# Fitting a minibinder to a DUF2019 protein

A tryptophan on a helix is the most distinctive residue of our site, which also offers phenylalanines, a methionine-bearing helical face and several arginines. The target is a DUF2019 domain-containing protein from Aurantimonas, and its partner is a 66-residue minibinder.

Target sequence: MTLVSEKNLGGMAVDELLAAYVALCLRQFDANEVEDSRRYNATFPIVMAIETELESRAGDQRRALMGLFDHPNIQVRPQAARACRSVAPVAAAALLEEIRASQRFPQAADAGMWLRGARRDAAKRKH

Starting binder: MKVKLKLYFDGDQQPLVYEVLKKYRLVPYLERKIAEMHIIGVYVEPDTADKIIEELSDHIDISRIA

Here is the predicted structure of the unmutated complex.
């Protein structure tokens, strides 16, 4: 995973960013299948950078990631749902609940962690 | 016959998980961290697995692997 990909995000079309996002999630899937934490963790800063770039674009283009909610790969769907929690909270939570209920690990645990995090964040917003 | 448990948790739940490891005197065969998620694997007797699941399943995610 190279830092050059992070530097060039601003010049990419939304469709190109989505394709890169999917590719990173598929790399996460492969890393999880062989329990390679270094390979998985190398992807995460770039996944976050793509989400930040999409957020910065007019209308908050993170909503484009909702097109990934029906992707066939179990690593892609929950990552996209996590990224869309603020722009589509009901749909994102529903998908995360479905992934958690599937009992396929580690993705079910990712979903569980993100659902628990959302609950903690809601509790903190009581001022 | 022992079973494998994988315990999946975030940093907020780490003390609770480590209390359980100490209670049952478990030495993990696996310790990983992927992004913010911690993963601990242990081998346990089936009855101990049931107790761990009962104690932790409301707080973390657990995989039982035959």
């Amino acid at each position: 995973m190279t830092l050059v990909s992070e530097k060039n995000l601003g010049g990419m079309a939304v469709d190109e960013l989505l394709a890169a996002y999917v590719a990173l999630c598929l790399r996460q899937f492969d890393a999880n299948e062989v329990e390679d934490s270094r390979r998985y963790n190398a992807t995460f800063p770039i996944v976050m950078a793509i989400e930040t770039e999409l957020e910065s674009r007019a209308g908050d283009q993170r909503r484009a990631l909702m097109g990934l909610f029906d992707h066939p790969n179990i690593q892609v769907r929950p990552q996209a749902a996590r990224a869309c929690r603020s722009v589509a909270p009901v749909a994102a939570a529903a998908l995360l609940e479905e992934i958690r209920a599937s009992q396929r690990f580690p993705q079910a645990a990712d979903a569980g962690m993100w659902l628990r995090g959302a609950r903690r964040d809601a509790a903190k917003r009581k001022h | 016959m022992k079973v494998k448990l994988k315990l999946y948790f975030d940093g907020d739940q780490q003390p609770l998980v480590y209390e359980v490891l100490k209670k049952y005197r478990l030495v993990p065969y696996l310790e990983r961290k992927i992004a913010e998620m911690h993963i601990i694997g242990v081998y346990v007797e089936p009855d101990t697995a049931d107790k761990i699941i009962e104690e932790l399943s409301d707080h973390i995610d657990i995989s039982r692997i035959a």

Every structure and outcome here is a computational prediction, and none comes from an assay. Each variant makes replacements in the best binder so far, the incumbent, and is compared with it.

## D12V/R32F

Does D12V/R32F bind more tightly or more loosely than the starting design? More loosely, by prediction. On the binder's first helix, V12 still touches target R120 but cannot form a salt bridge. On its second strand, F32 rests against target S37, giving up the hydrogen bond to it and the contact with target E35. Either loss of polar pairing may matter.

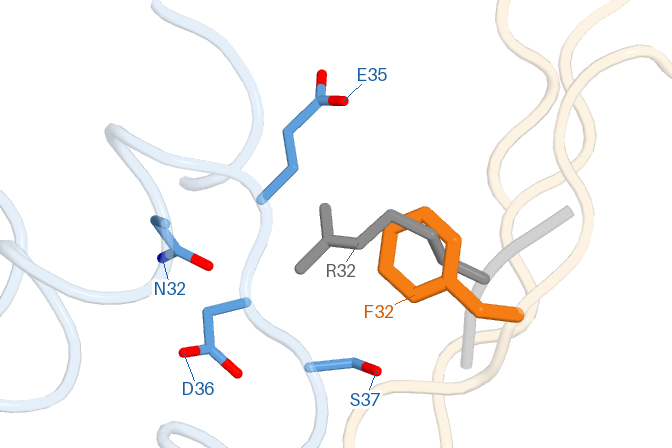
R32F near target E35 and S37, with the old side chain gray, the new one orange and target residues blue. These views use one predicted model apiece and draw its polar contacts as dashes; a bond that most other predictions lack is treated as absent in the text.

## Y8R/I34V

What does Y8R/I34V mean for binding? Greatly reduced predicted binding. Binder Y8, on the first strand, ordinarily lies against target F105, P106 and A109, while binder I34 meets target S37 and Y40. A charged arginine plausibly suits the first, nonpolar patch poorly, but the variant has no reliable placement to inspect.

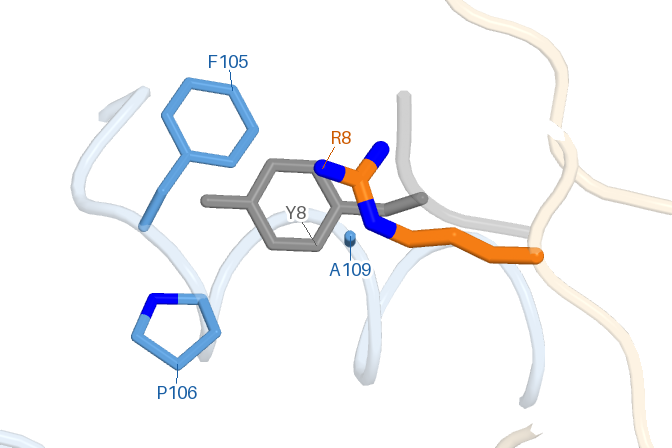
Y8R beside target F105, P106 and A109.

## Y8M/R32I

How does Y8M/R32I alter the interaction? The modelled interaction is sharply diminished, and the binder's position becomes uncertain. Methionine is nonpolar but lacks tyrosine's flat ring, and isoleucine's side chain cannot hydrogen-bond to target S37. We cannot separate the two costs.

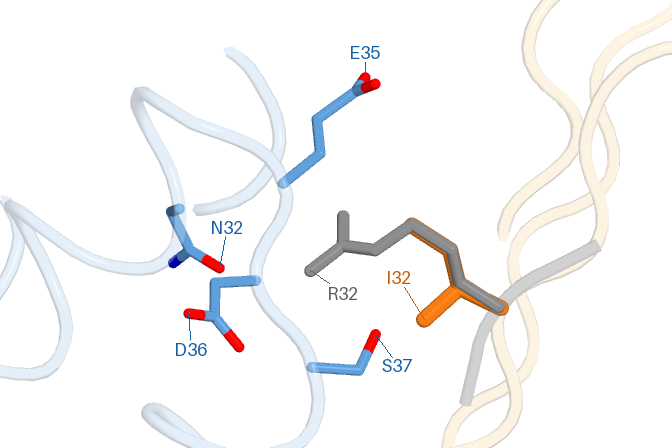
R32I, overlaid on the earlier pose, near target E35 and S37.

## K33R/A35M

Should K33R/A35M raise or lower binding? Lower it, the prediction says. Both binder positions hydrogen-bond to target N41 through the backbone, and both bonds survive. Binder M35 keeps alanine's contact with target F44 and adds packing against N41, so the contacts leave the decline unexplained.

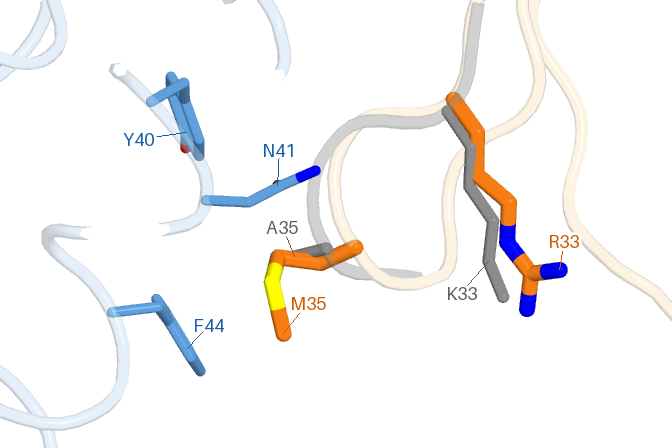
K33R/A35M beside target Y40, N41 and F44.

## A35G/E36F

Would you expect A35G/E36F to loosen the binder's hold? No, the predicted hold tightens, and this variant becomes the incumbent. In the binder's loop, E36 only grazes target M113, whereas F36 settles against target F44, M113 and W114. Binder G35 gives up F44 but keeps its backbone bond to target N41. An aromatic ring among hydrophobic neighbours is an attractive explanation, though glycine's flexibility may contribute.

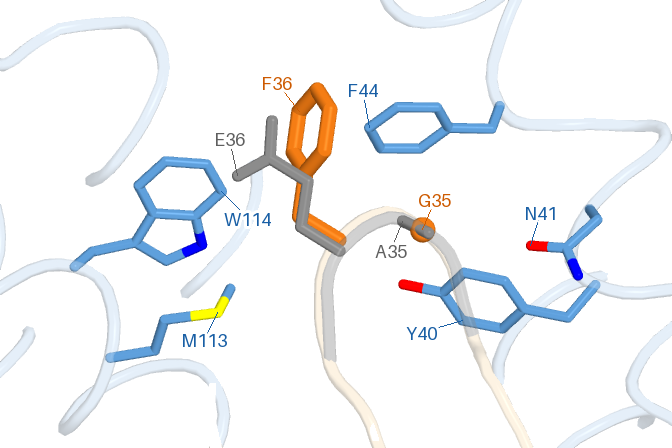
A35G/E36F among target N41, F44, M113 and W114.

## D10F/H38N/D61E

Is D10F/H38N/D61E a tighter or looser binder than the incumbent? Tighter, as computed, and all three replacements carry forward. Binder loop residue 10 trades its salt bridge with target R120 for packing against target W114, keeping M113. On the fourth strand, the longer E61 retains salt bridges to target R100 and R116 and extends its packing from target A109 to G112 and M113. Binder position 38 makes no lasting contact either way.

Meanwhile, target R116 bonds to the backbone of binder S57, D58 and I60 instead of H59, and binder F36 and M37 release target M113. No single replacement can claim the gain.

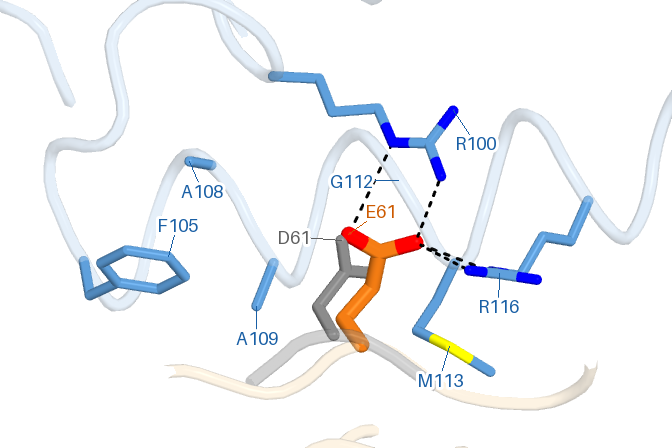
D61E with target R100, A109, G112, M113 and R116.

## F36I/I39V

What follows for binding from F36I/I39V? A predicted reduction. Binder F36 now reaches target F44, M48 and W114, and the smaller isoleucine misses M48. Binder position 39 also loses a faint touch on target P106. Reach may matter here as well as hydrophobicity.

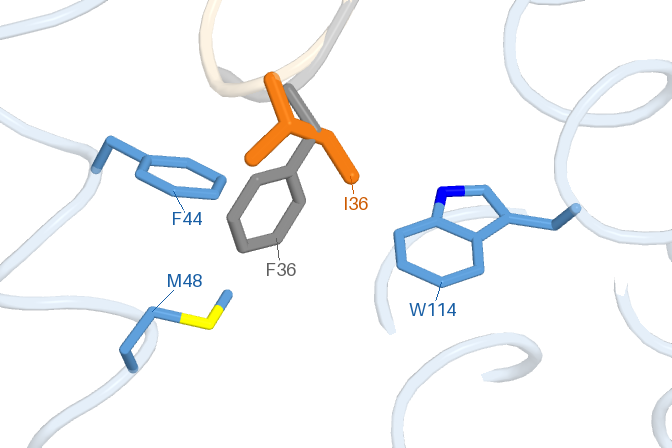
F36I beside target F44, M48 and W114.

## Y8I/I60M/S63V

What does Y8I/I60M/S63V do to the interaction? It is greatly diminished in the model. Binder I8 keeps target F105 and A109 but loses P106, and V63 only brushes F105, where serine packs. Binder M60 preserves the backbone bond to target R116. Elsewhere, binder K6 loses its salt bridge with target E35, suggesting that the disturbance spreads along the first strand.

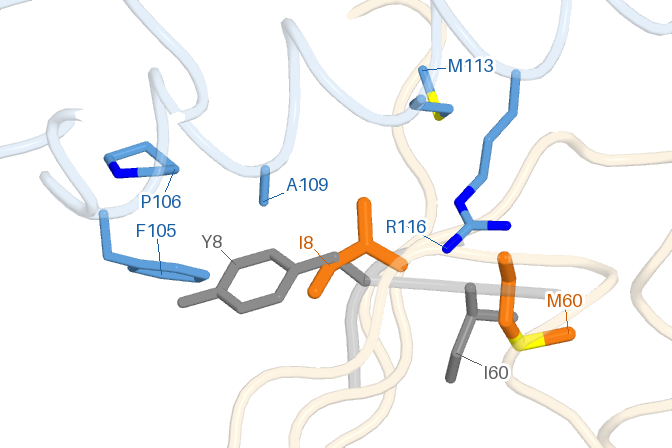
Y8I/I60M with target F105, P106, A109 and R116.

## F10I/M37V

Is F10I/M37V likely to raise binding or lower it? Lower it substantially, by prediction, with no dependable pose. In the incumbent, F10 covers target M113 and W114, and third-strand M37 lies against target A109 and D110. Shorter, branched side chains may fail to reach these surfaces.

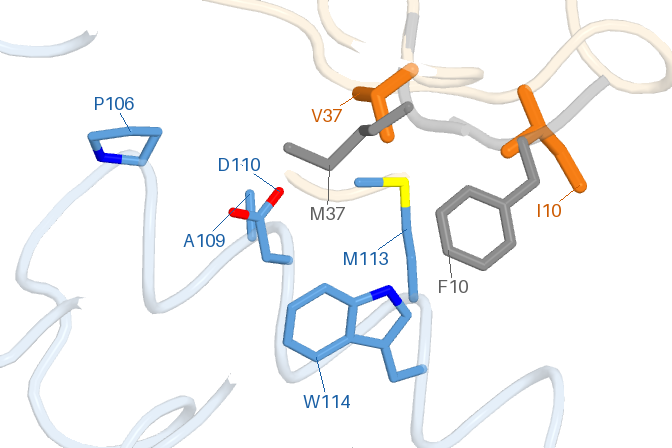
F10I/M37V near target A109, D110, M113 and W114.

## D12E/S63T

Does D12E/S63T loosen the hold? No, it is predicted to tighten it, giving a new incumbent. Binder E12 keeps the salt bridge with target R120, and T63 stays against target F105. Glutamate's extra reach or threonine's extra methyl might improve the fit, but the unchanged partners do not tell us why.

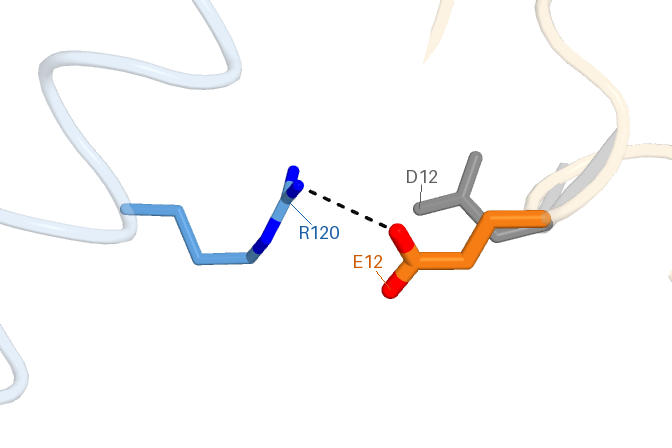
D12E beside target R120.

## R32V/I34V/E61N

Will R32V/I34V/E61N bind more tightly or more loosely? Far more loosely in the model, and in a different pose. Binder V32 and V34 leave the region around target S37 for glancing contacts elsewhere. Neutral N61 loses the salt bridges with target R100 and R116, meeting target A19, V22 and A23 instead. The original side chains probably help orient the binder.

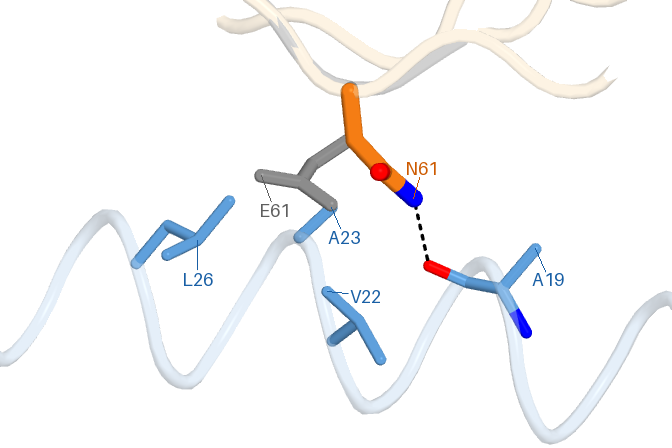
E61N near target A19, V22 and A23, with the old binder overlaid on the new pose.

## I34G/F36T/M37D

How would you sum up the effect of I34G/F36T/M37D? Much weaker predicted binding, with a shifted pose. Binder G34 has no side chain to lay against target S37, Y40 and P106, and T36 scarcely reaches target F44. Binder D37 moves against target F44, M113 and W114, hydrogen-bonding to the tryptophan, which apparently cannot repay the lost hydrophobic packing.

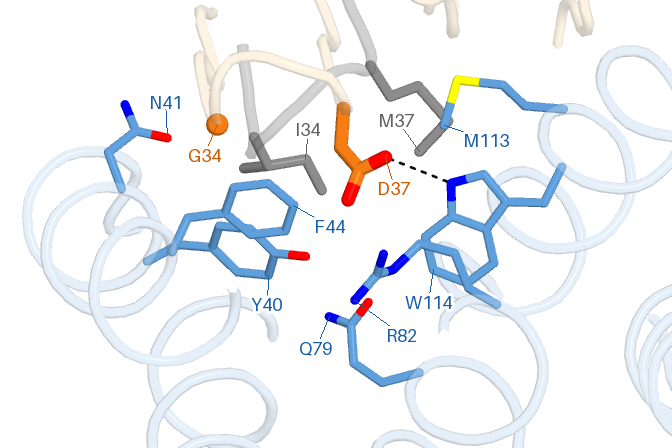
I34G/M37D with target Y40, N41, F44, M113 and W114.

## E12D/E61F

How does the interaction respond to E12D/E61F? It is predicted to be severely diminished, and no trustworthy pose emerges. Binder position 12 remains acidic, but phenylalanine at 61 cannot form salt bridges with target R100 and R116, plausibly the greater cost.

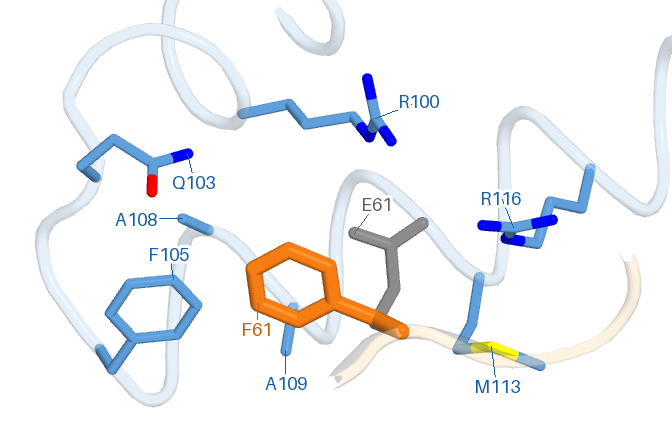
E61F, overlaid on the earlier pose, near target R100, A109 and R116.

## F9Q/E12A/F36D

Would F9Q/E12A/F36D move binding up or down? Far down, as computed. Binder A12 loses the salt bridge with target R120. Binder D36 keeps target F44 but loses M48 and W114, bringing a probably unwelcome charge to a hydrophobic surface. Binder position 9 just skims target M113 before and after.

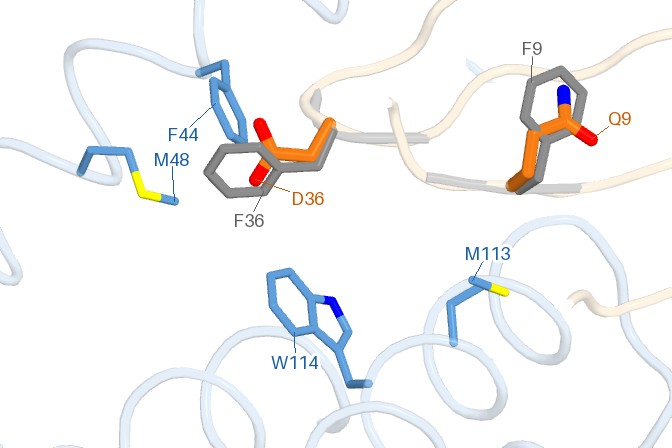
F9Q/F36D with target F44, M48, M113 and W114.

## E12D/E61I

Do you expect E12D/E61I to loosen the hold? Yes, the modelled hold loosens. Binder D12 still pairs with target R120. Binder I61 keeps the packing against target A109, G112 and M113 and touches R116, but both salt bridges vanish. Charge at 61 seems valuable, although the shorter acid at 12 may share the blame.

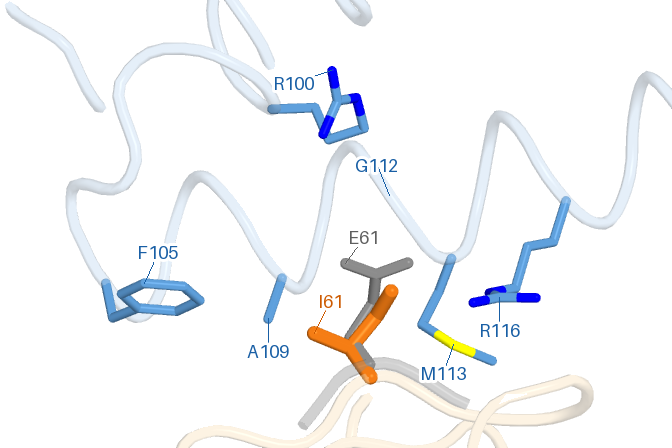
E61I among target R100, A109, G112, M113 and R116.

## F9W/M37K

Does F9W/M37K make binding tighter or looser? Much looser, by prediction, with no settled placement. Tryptophan enlarges a binder residue that hardly meets the target, while lysine adds charge where binder M37 now fits against target P106, A109 and D110. The nearby aspartate is no guarantee of a useful salt bridge.

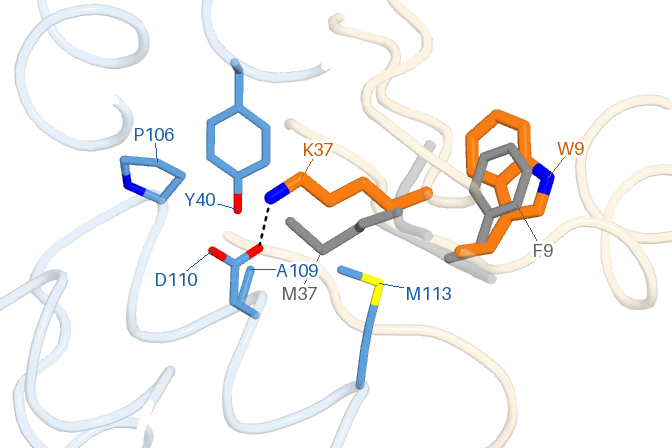
F9W/M37K near target P106, A109, D110 and M113.

## R32K/M37Q/D58M

What is the consequence of R32K/M37Q/D58M? Strongly reduced computed binding. Binder K32 lets go of target E35 and S37, and binder K6 loses its salt bridge too. Binder Q37 exchanges packing for hydrogen bonds to target D110 and the backbone of A109, while M58 keeps its backbone bond to target R116. Polar groups must shed water to pair, so the new bonds may gain little.

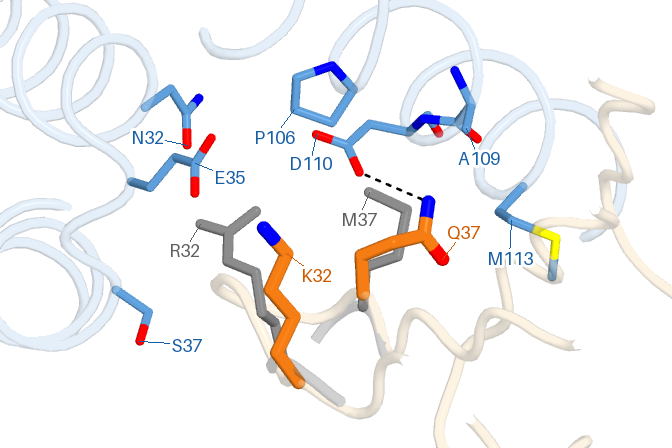
R32K/M37Q with target E35, S37, A109 and D110.

## I34V/D58R

In what way does I34V/D58R change the interaction? The predicted interaction is diminished. One carbon smaller, binder V34 keeps target S37 and Y40 but misses P106. Binder R58 retains the backbone bond to target R116, though a positive charge near that arginine may be unfavourable.

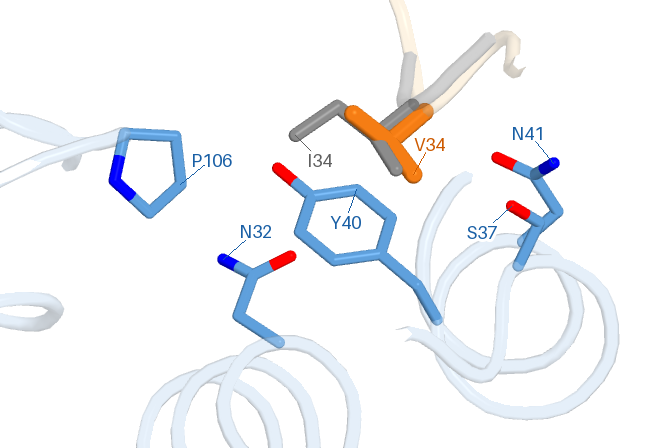
I34V beside target S37, Y40 and P106.

## Y8V/M37Q

Should Y8V/M37Q raise or lower binding? Lower it greatly, according to the prediction, and the binder cannot be placed with confidence. Binder Y8 and M37 both cover target P106 and A109, so shrinking one and making the other polar probably weakens a shared patch.

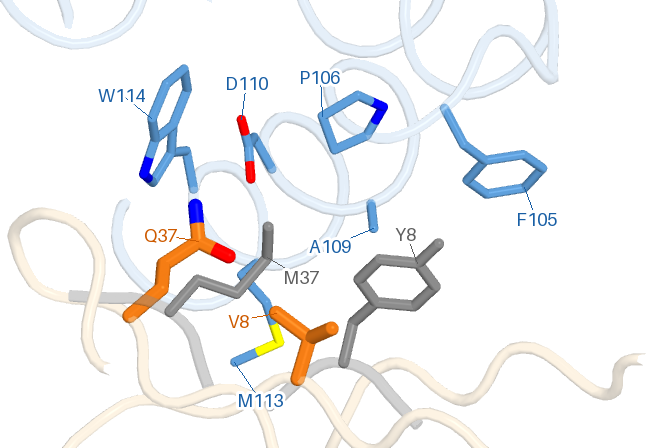
Y8V/M37Q near target F105, P106, A109 and D110.

## What the target asks of a binder

The best design carries D10F/D12E/A35G/E36F/H38N/D61E/S63T. It is predicted to bind far better than the starting design, with a confidently modelled interface.

Final binder: MKVKLKLYFFGEQQPLVYEVLKKYRLVPYLERKIGFMNIIGVYVEPDTADKIIEELSDHIEITRIA

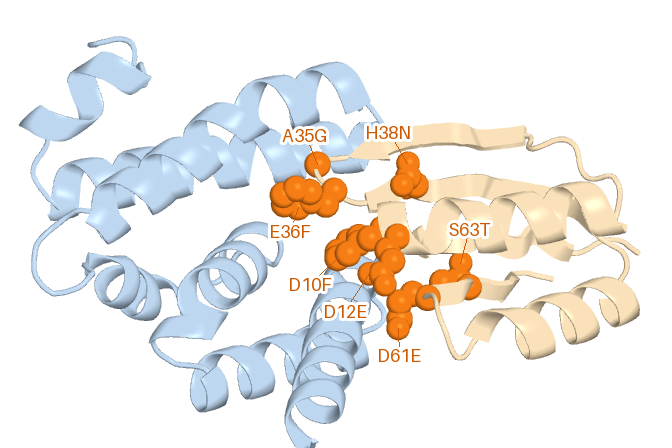
The final complex, with the target pale blue, the binder pale orange and side chains that differ from the start as orange spheres.

What, then, do the predictions favor? On the hydrophobic surfaces, they favor aromatic binder residues: Y8 against target F105, P106 and A109, F10 against target M113 and W114, and F36 against target F44, M48 and W114. Binder I34 and M37 supply nonpolar reach toward target P106, and T63 rests on target F105.

Around these, they favor glutamate at binder 12 for target R120 and at binder 61 for target R100 and R116, with binder K6 and R32 meeting target E35. The binder's backbone supplies hydrogen bonds at 33 and 35 to target N41, and at 57, 58 and 60 to target R116.

Because every variant combines replacements, these individual preferences remain inferences. Together, the predictions argue against shrinking the aromatic side chains, shortening binder I34, replacing binder R32, making binder M37 shorter or polar, and removing the acids that face the target's arginines.